Researcher: The target is acyl carrier protein from Mycobacteriales, possibly one domain of it: MNDIAERVRKVVTEVLWIPPAELDDTKKLADYGLDSPTAIELTVQLEDTFDIRIPEDEAAGLETVNQITEYVKEMVA

The starting nanobody is: EVQVVESGGGLVQPGGSLRLSCAASGFTFSSYLTAMAWYRQAPGNQHERVAIIRSGRPPNYPDSVKGRFTISRDNAKNTGYLQMNSLKSEDTAVYYCARLFRDRVDRSLTDYWGQGTQVTVSS

Where do they meet?

Modeller: At a target loop containing Trp17, Ile18 and Pro19, flanked by Glu14 and Glu22, and at a second stretch around Gly33, Asp35, Thr38 and Glu41. All three binder CDR loops contact Trp17. Numbering is sequential along each chain, without an antibody scheme. All structures and binding effects here are computed, not measured.

Researcher: Call the best design so far the template. What do p.Ser55Pro in CDR2, with p.Leu109Ile and p.Asp111Ala in CDR3, do to it?

Modeller: Predicted affinity increases, and this mutant becomes the template. Pro55 rests against target Trp17, whereas serine had no steady contact. Ile109 extends leucine's Trp17 contact to target Ile18 and Pro19, and Ala111 still meets Pro19. Binder Arg102 stops packing against target Glu14. Broader nonpolar coverage plausibly helps, though this mutant cannot separate the swaps.

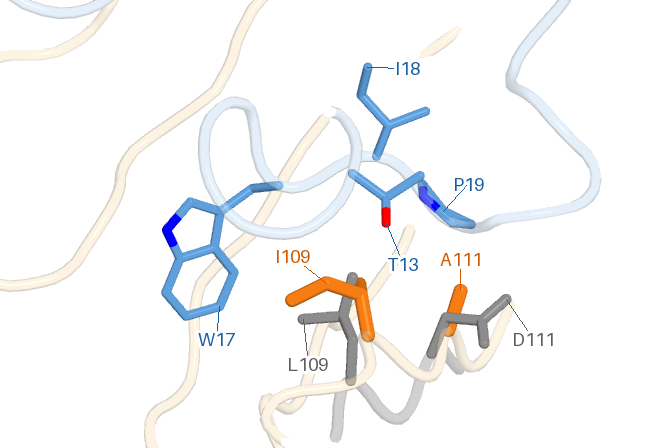
Swaps p.Leu109Ile and p.Asp111Ala, old side chains gray and new orange, with target Thr13, Trp17, Ile18 and Pro19 in blue. Dashes in these pictures mark polar contacts in a single prediction; some don't hold up in repeat predictions, and the text doesn't count them.

Researcher: What about p.Leu33Tyr in CDR1?

Modeller: It is predicted to be neutral, so the template stays. Both leucine and tyrosine only graze target Trp17, apparently leaving the added ring little to contribute.

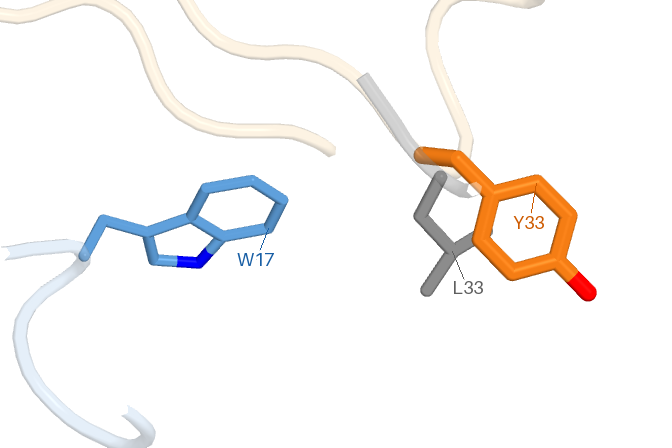
The p.Leu33Tyr swap with target Trp17.

Researcher: And p.Arg107Gly in CDR3?

Modeller: Predicted affinity is about the same, and the template keeps arginine. Its packing and salt bridge with target Glu14 give way to a marginal touch, suggesting that this charge pair brings little net benefit.

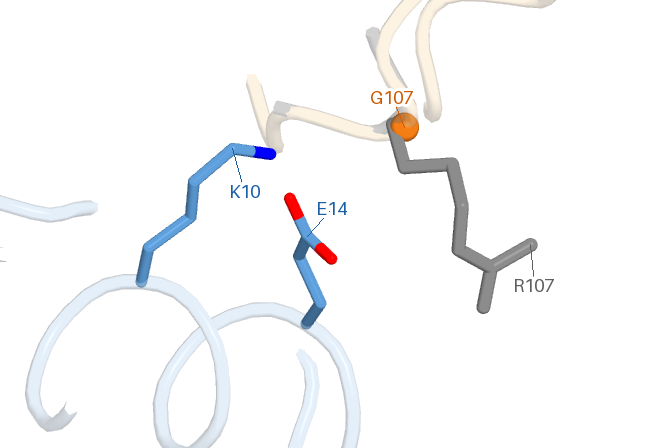
The p.Arg107Gly swap with target Lys10 and Glu14.

Researcher: How does p.Arg107Tyr fare?

Modeller: This swap is also predicted to be neutral and is not kept. Tyrosine lies against target Glu14 without a positive charge, so the salt bridge again looks dispensable.

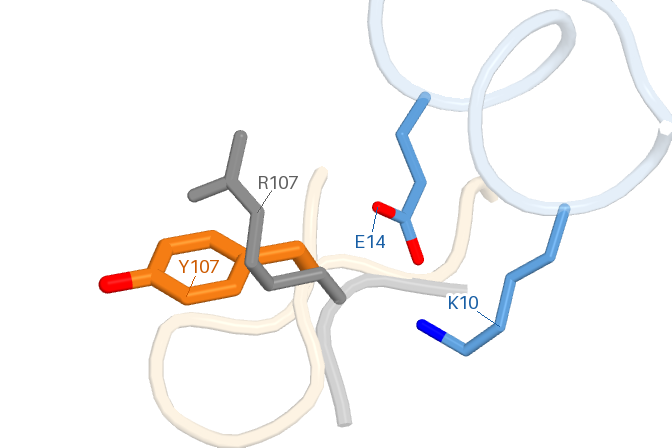
Target Lys10 and Glu14 beside p.Arg107Tyr.

Researcher: What happens with p.Leu100Phe in CDR3?

Modeller: Predicted affinity decreases sharply, so leucine stays. Leu100 fits against target Trp17 and Pro19, while the mutant has no reliable bound arrangement. A larger, rigid ring may not fit there, however hydrophobic it is.

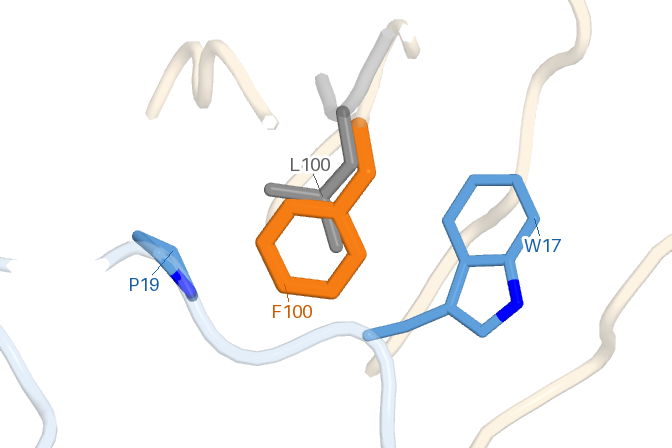
The p.Leu100Phe swap with target Trp17 and Pro19.

Researcher: Take p.Leu33Ile, p.Pro55Thr and p.Ile109Leu together, one in each CDR.

Modeller: The combination is predicted to be strongly deleterious and is dropped. In the template, Leu33 skims target Trp17, Pro55 presses against it, and Ile109 spans Trp17 to Pro19. The mutant cannot be placed confidently. Disturbing that nonpolar cover may be responsible, but no single swap can be blamed.

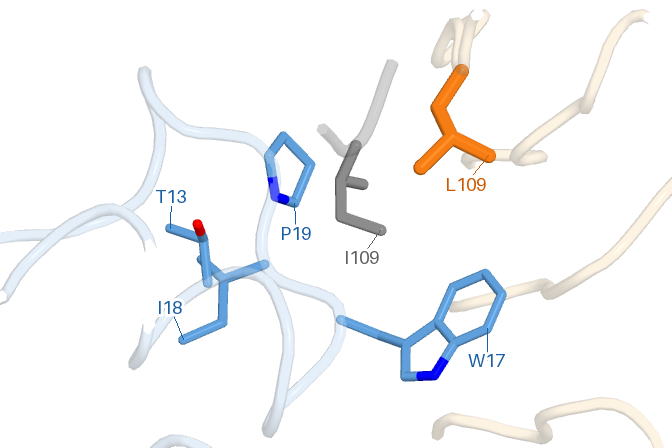
The p.Ile109Leu swap, overlaid on the earlier pose, with target Thr13, Trp17, Ile18 and Pro19.

Researcher: And p.Thr34Ile in CDR1, p.Arg57Gln in CDR2 and p.Arg102Trp in CDR3?

Modeller: Predicted affinity decreases greatly, and the template stands. Its Thr34 brushes target Trp17, Arg57 forms a salt bridge with target Glu41, and Arg102 touches Trp17 while hydrogen-bonding to the target's Glu14 backbone. No dependable pose emerges for the mutant, so lost polar contacts and added bulk both remain possible causes.

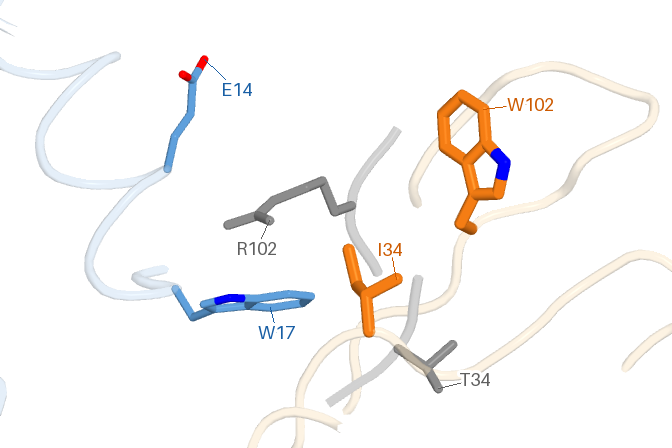
Swaps p.Arg102Trp and p.Thr34Ile, overlaid on the earlier pose, with target Glu14 and Trp17.

Researcher: What does p.Ser31Asp in CDR1 do?

Modeller: It is predicted to be beneficial and joins the template. Neither residue contacts the target steadily. Elsewhere, binder Arg54 and Arg57 gain hydrogen bonds to target Thr38, while binder His47 stops packing against target Glu22. The effect may be indirect, since local contacts don't explain it.

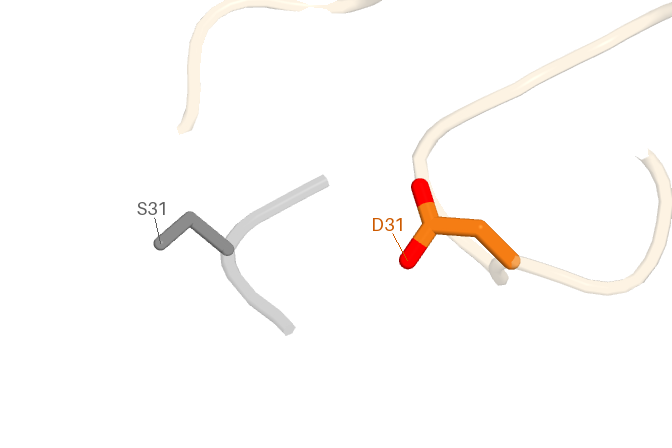
The p.Ser31Asp swap, with the old binder overlaid on the new pose and no target residue close enough to draw.

Researcher: How about p.Tyr61Phe in CDR2?

Modeller: Predicted affinity is essentially unchanged, and tyrosine stays. Either ring only just reaches target Gly33, so the hydroxyl seems unimportant to the interface.

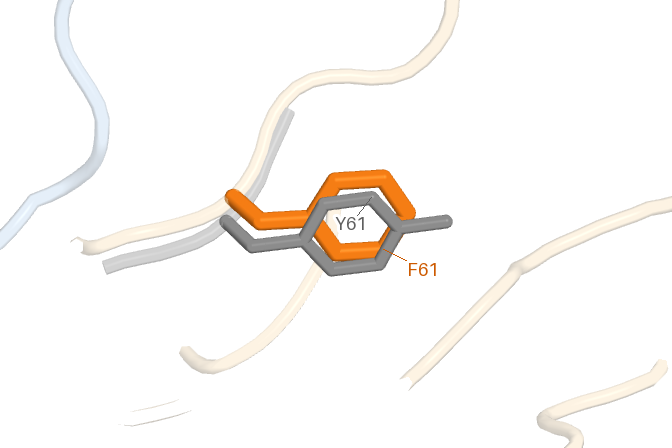
The p.Tyr61Phe swap, with no target residue near enough to show.

Researcher: Consider p.Leu33Glu, p.Ile52Met and p.Ile109Val, across the three CDRs.

Modeller: Together they are predicted to be strongly deleterious, and none is kept. Glu33 and Met52 settle against target Trp17, which their predecessors only grazed, and binder Arg57 gains a salt bridge to target Asp35. Val109 keeps Trp17 but loses packing with target Ile18 and Pro19. That shorter reach, or a carboxylate beside the indole, may outweigh the gains.

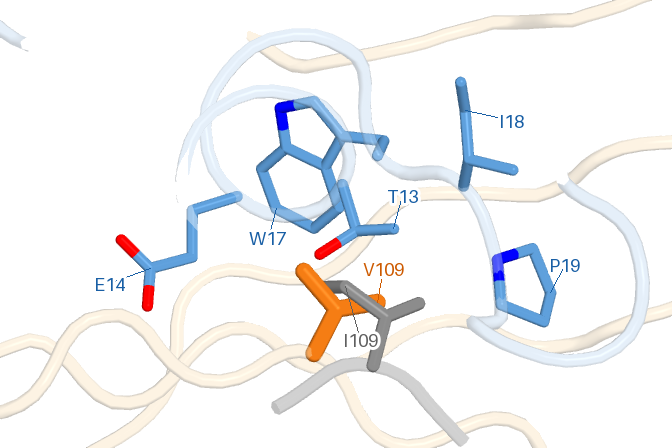
The p.Ile109Val swap with target Thr13, Glu14, Trp17, Ile18 and Pro19.

Researcher: What follows from p.Ala35Phe in CDR1?

Modeller: A large decrease in predicted affinity, so alanine remains. Its small side chain already meets target Trp17, and the mutant has no trustworthy pose. Phenylalanine probably takes up room that the target's indole needs.

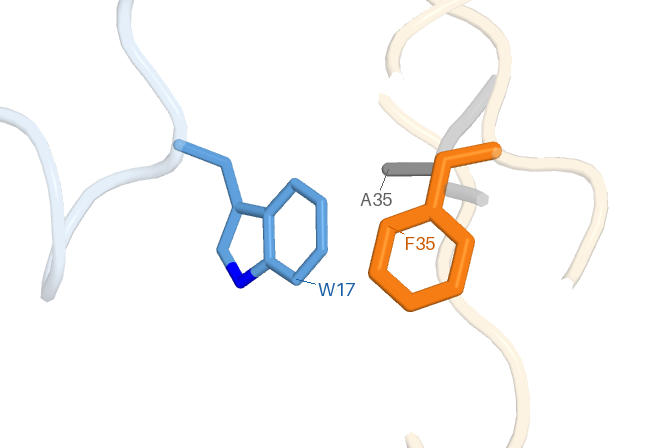
Target Trp17 beside p.Ala35Phe.

Researcher: And p.Ala111Asp, restoring the starting CDR3 residue?

Modeller: Predicted affinity decreases, and the template keeps alanine. Both residues lie against target Pro19, so the contacts alone don't explain it. A negative charge may be unwelcome beside that nonpolar ring and near target Glu22. This suggests that Ala111 contributed to the first mutant's gain.

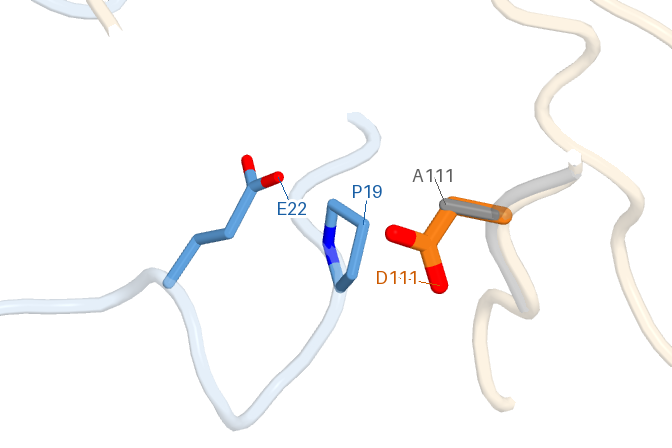
The p.Ala111Asp swap with target Pro19 and Glu22.

Researcher: What if p.Ala111Asp comes with p.Thr34Ser and p.Arg102Gln?

Modeller: That mutant is predicted to be deleterious and is set aside. Ser34 skims target Trp17 as threonine did, and Gln102 preserves arginine's contacts with Trp17 and the Glu14 backbone. Asp111 still meets target Pro19. Among other shifts, binder Ile109 loses target Ile18, and binder Arg54 loses its bond to target Thr38. Asp111 could account for the decline, leaving its companions' effects uncertain.

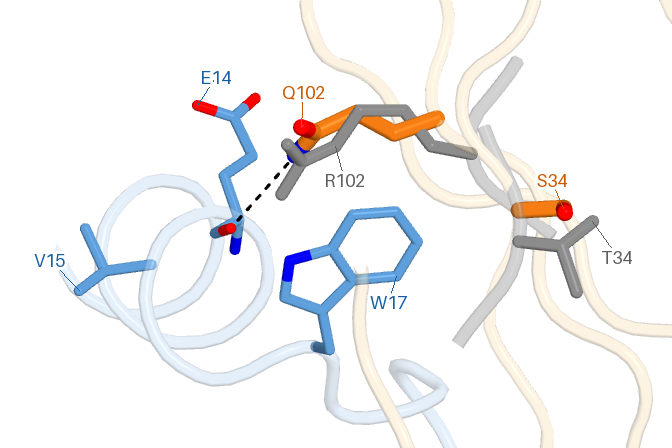
Swaps p.Arg102Gln and p.Thr34Ser with target Glu14, Val15 and Trp17.

Researcher: How do p.Leu33Trp, p.Leu100Ile and p.Ile109Val fare together?

Modeller: Predicted affinity decreases steeply, leaving the template unchanged. Trp33 engages target Trp17 more than leucine did, and Ile100 retains target Trp17 and Pro19. Val109, however, trades close packing along that loop for glancing contacts, and binder Arg54 loses its bond to target Thr38. Both mutants carrying Val109 fare badly, which implicates it without isolating it.

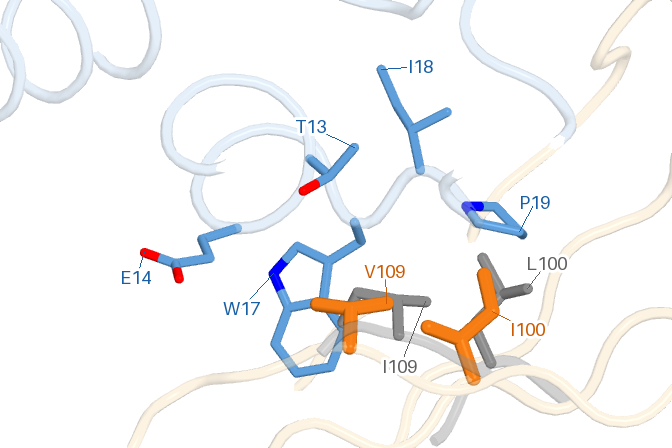
Swaps p.Ile109Val and p.Leu100Ile with target Thr13, Glu14, Trp17, Ile18 and Pro19.

Researcher: What about p.Ala35Trp, p.Asn60Ser and p.Arg102Met, one per CDR?

Modeller: They are predicted to be highly deleterious as a set and are discarded. The template's Ala35 and Arg102 contact target Trp17, while its Asn60 and Arg102 hydrogen-bond to the target backbone at Gly33 and Glu14, respectively. The mutant's placement is uncertain. Crowding at position 35 would fit the phenylalanine result, though the other swaps may contribute.

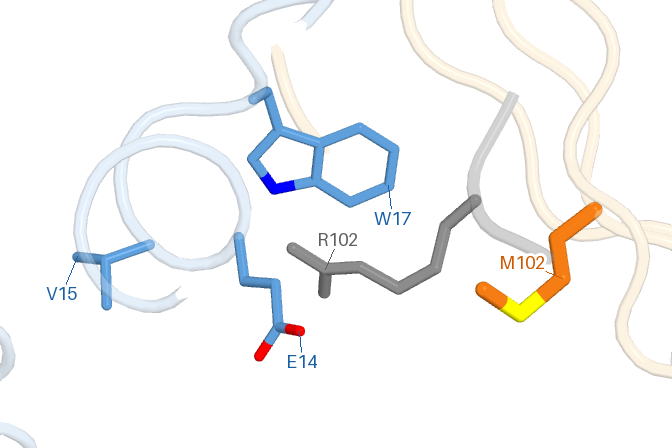
The p.Arg102Met swap, overlaid on the earlier pose, with target Glu14, Val15 and Trp17.

Researcher: And p.Asn60Leu in CDR2?

Modeller: Predicted affinity increases greatly, making this the template. Leucine gives up asparagine's hydrogen bond to the target's Gly33 backbone, but packs against both Gly33 and Asp35. Binder Ile52 now rests on target Trp17, and binder Arg54 bonds to the target's Val15 backbone. Binder Arg57 loses its bond to target Thr38, and Ala111 its packing with target Pro19. Leucine is easier to bury than an amide and may seat CDR2 better.

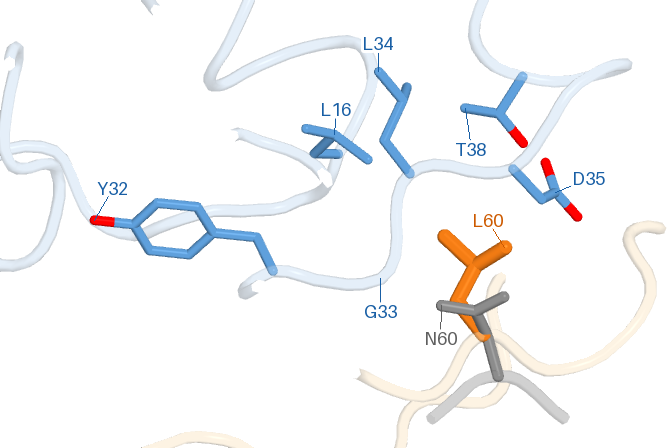
The p.Asn60Leu swap with target Leu16, Tyr32, Gly33, Leu34, Asp35 and Thr38.

Researcher: Which design is best overall?

Modeller: The one carrying p.Ser31Asp, p.Ser55Pro, p.Asn60Leu, p.Leu109Ile and p.Asp111Ala. Its modelled interface is confident, and its predicted affinity is far above the starting design's. Its sequence is: EVQVVESGGGLVQPGGSLRLSCAASGFTFSDYLTAMAWYRQAPGNQHERVAIIRPGRPPLYPDSVKGRFTISRDNAKNTGYLQMNSLKSEDTAVYYCARLFRDRVDRSITAYWGQGTQVTVSS

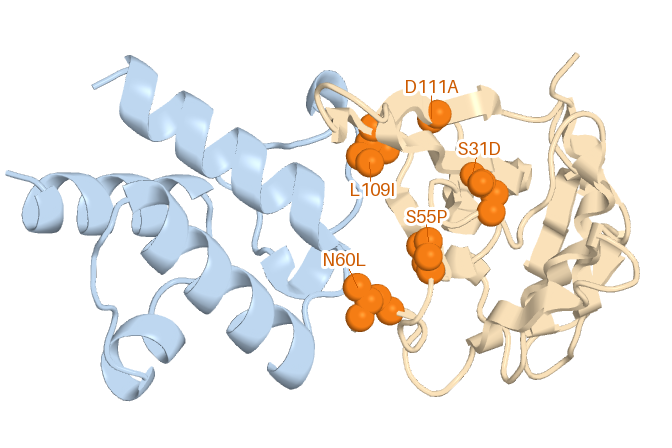
The final complex, target pale blue and binder pale orange, with side chains that differ from the start as orange spheres.

Researcher: So what does this target want from a binder?

Modeller: The predictions favor a snug, nonpolar surround for target Trp17, Ile18 and Pro19, built from the binder's small Ala35, aliphatic Leu100 and Ile109, and Ile52 and Pro55. They also favor leucine at binder position 60 against target Gly33 and Asp35, alanine over aspartate at 111 and, for unclear reasons, aspartate at 31.

Binder Arg49, Arg54 and Arg102 supply hydrogen bonds to the target backbone, and Arg57 pairs with target Glu41, though none is changed alone. Binder positions 33, 61 and 107 tolerate their single swaps without predicted gain.

The predictions argue against large rings at binder positions 35 and 100, a negative charge at 111 and, less certainly, shortening Ile109 to valine.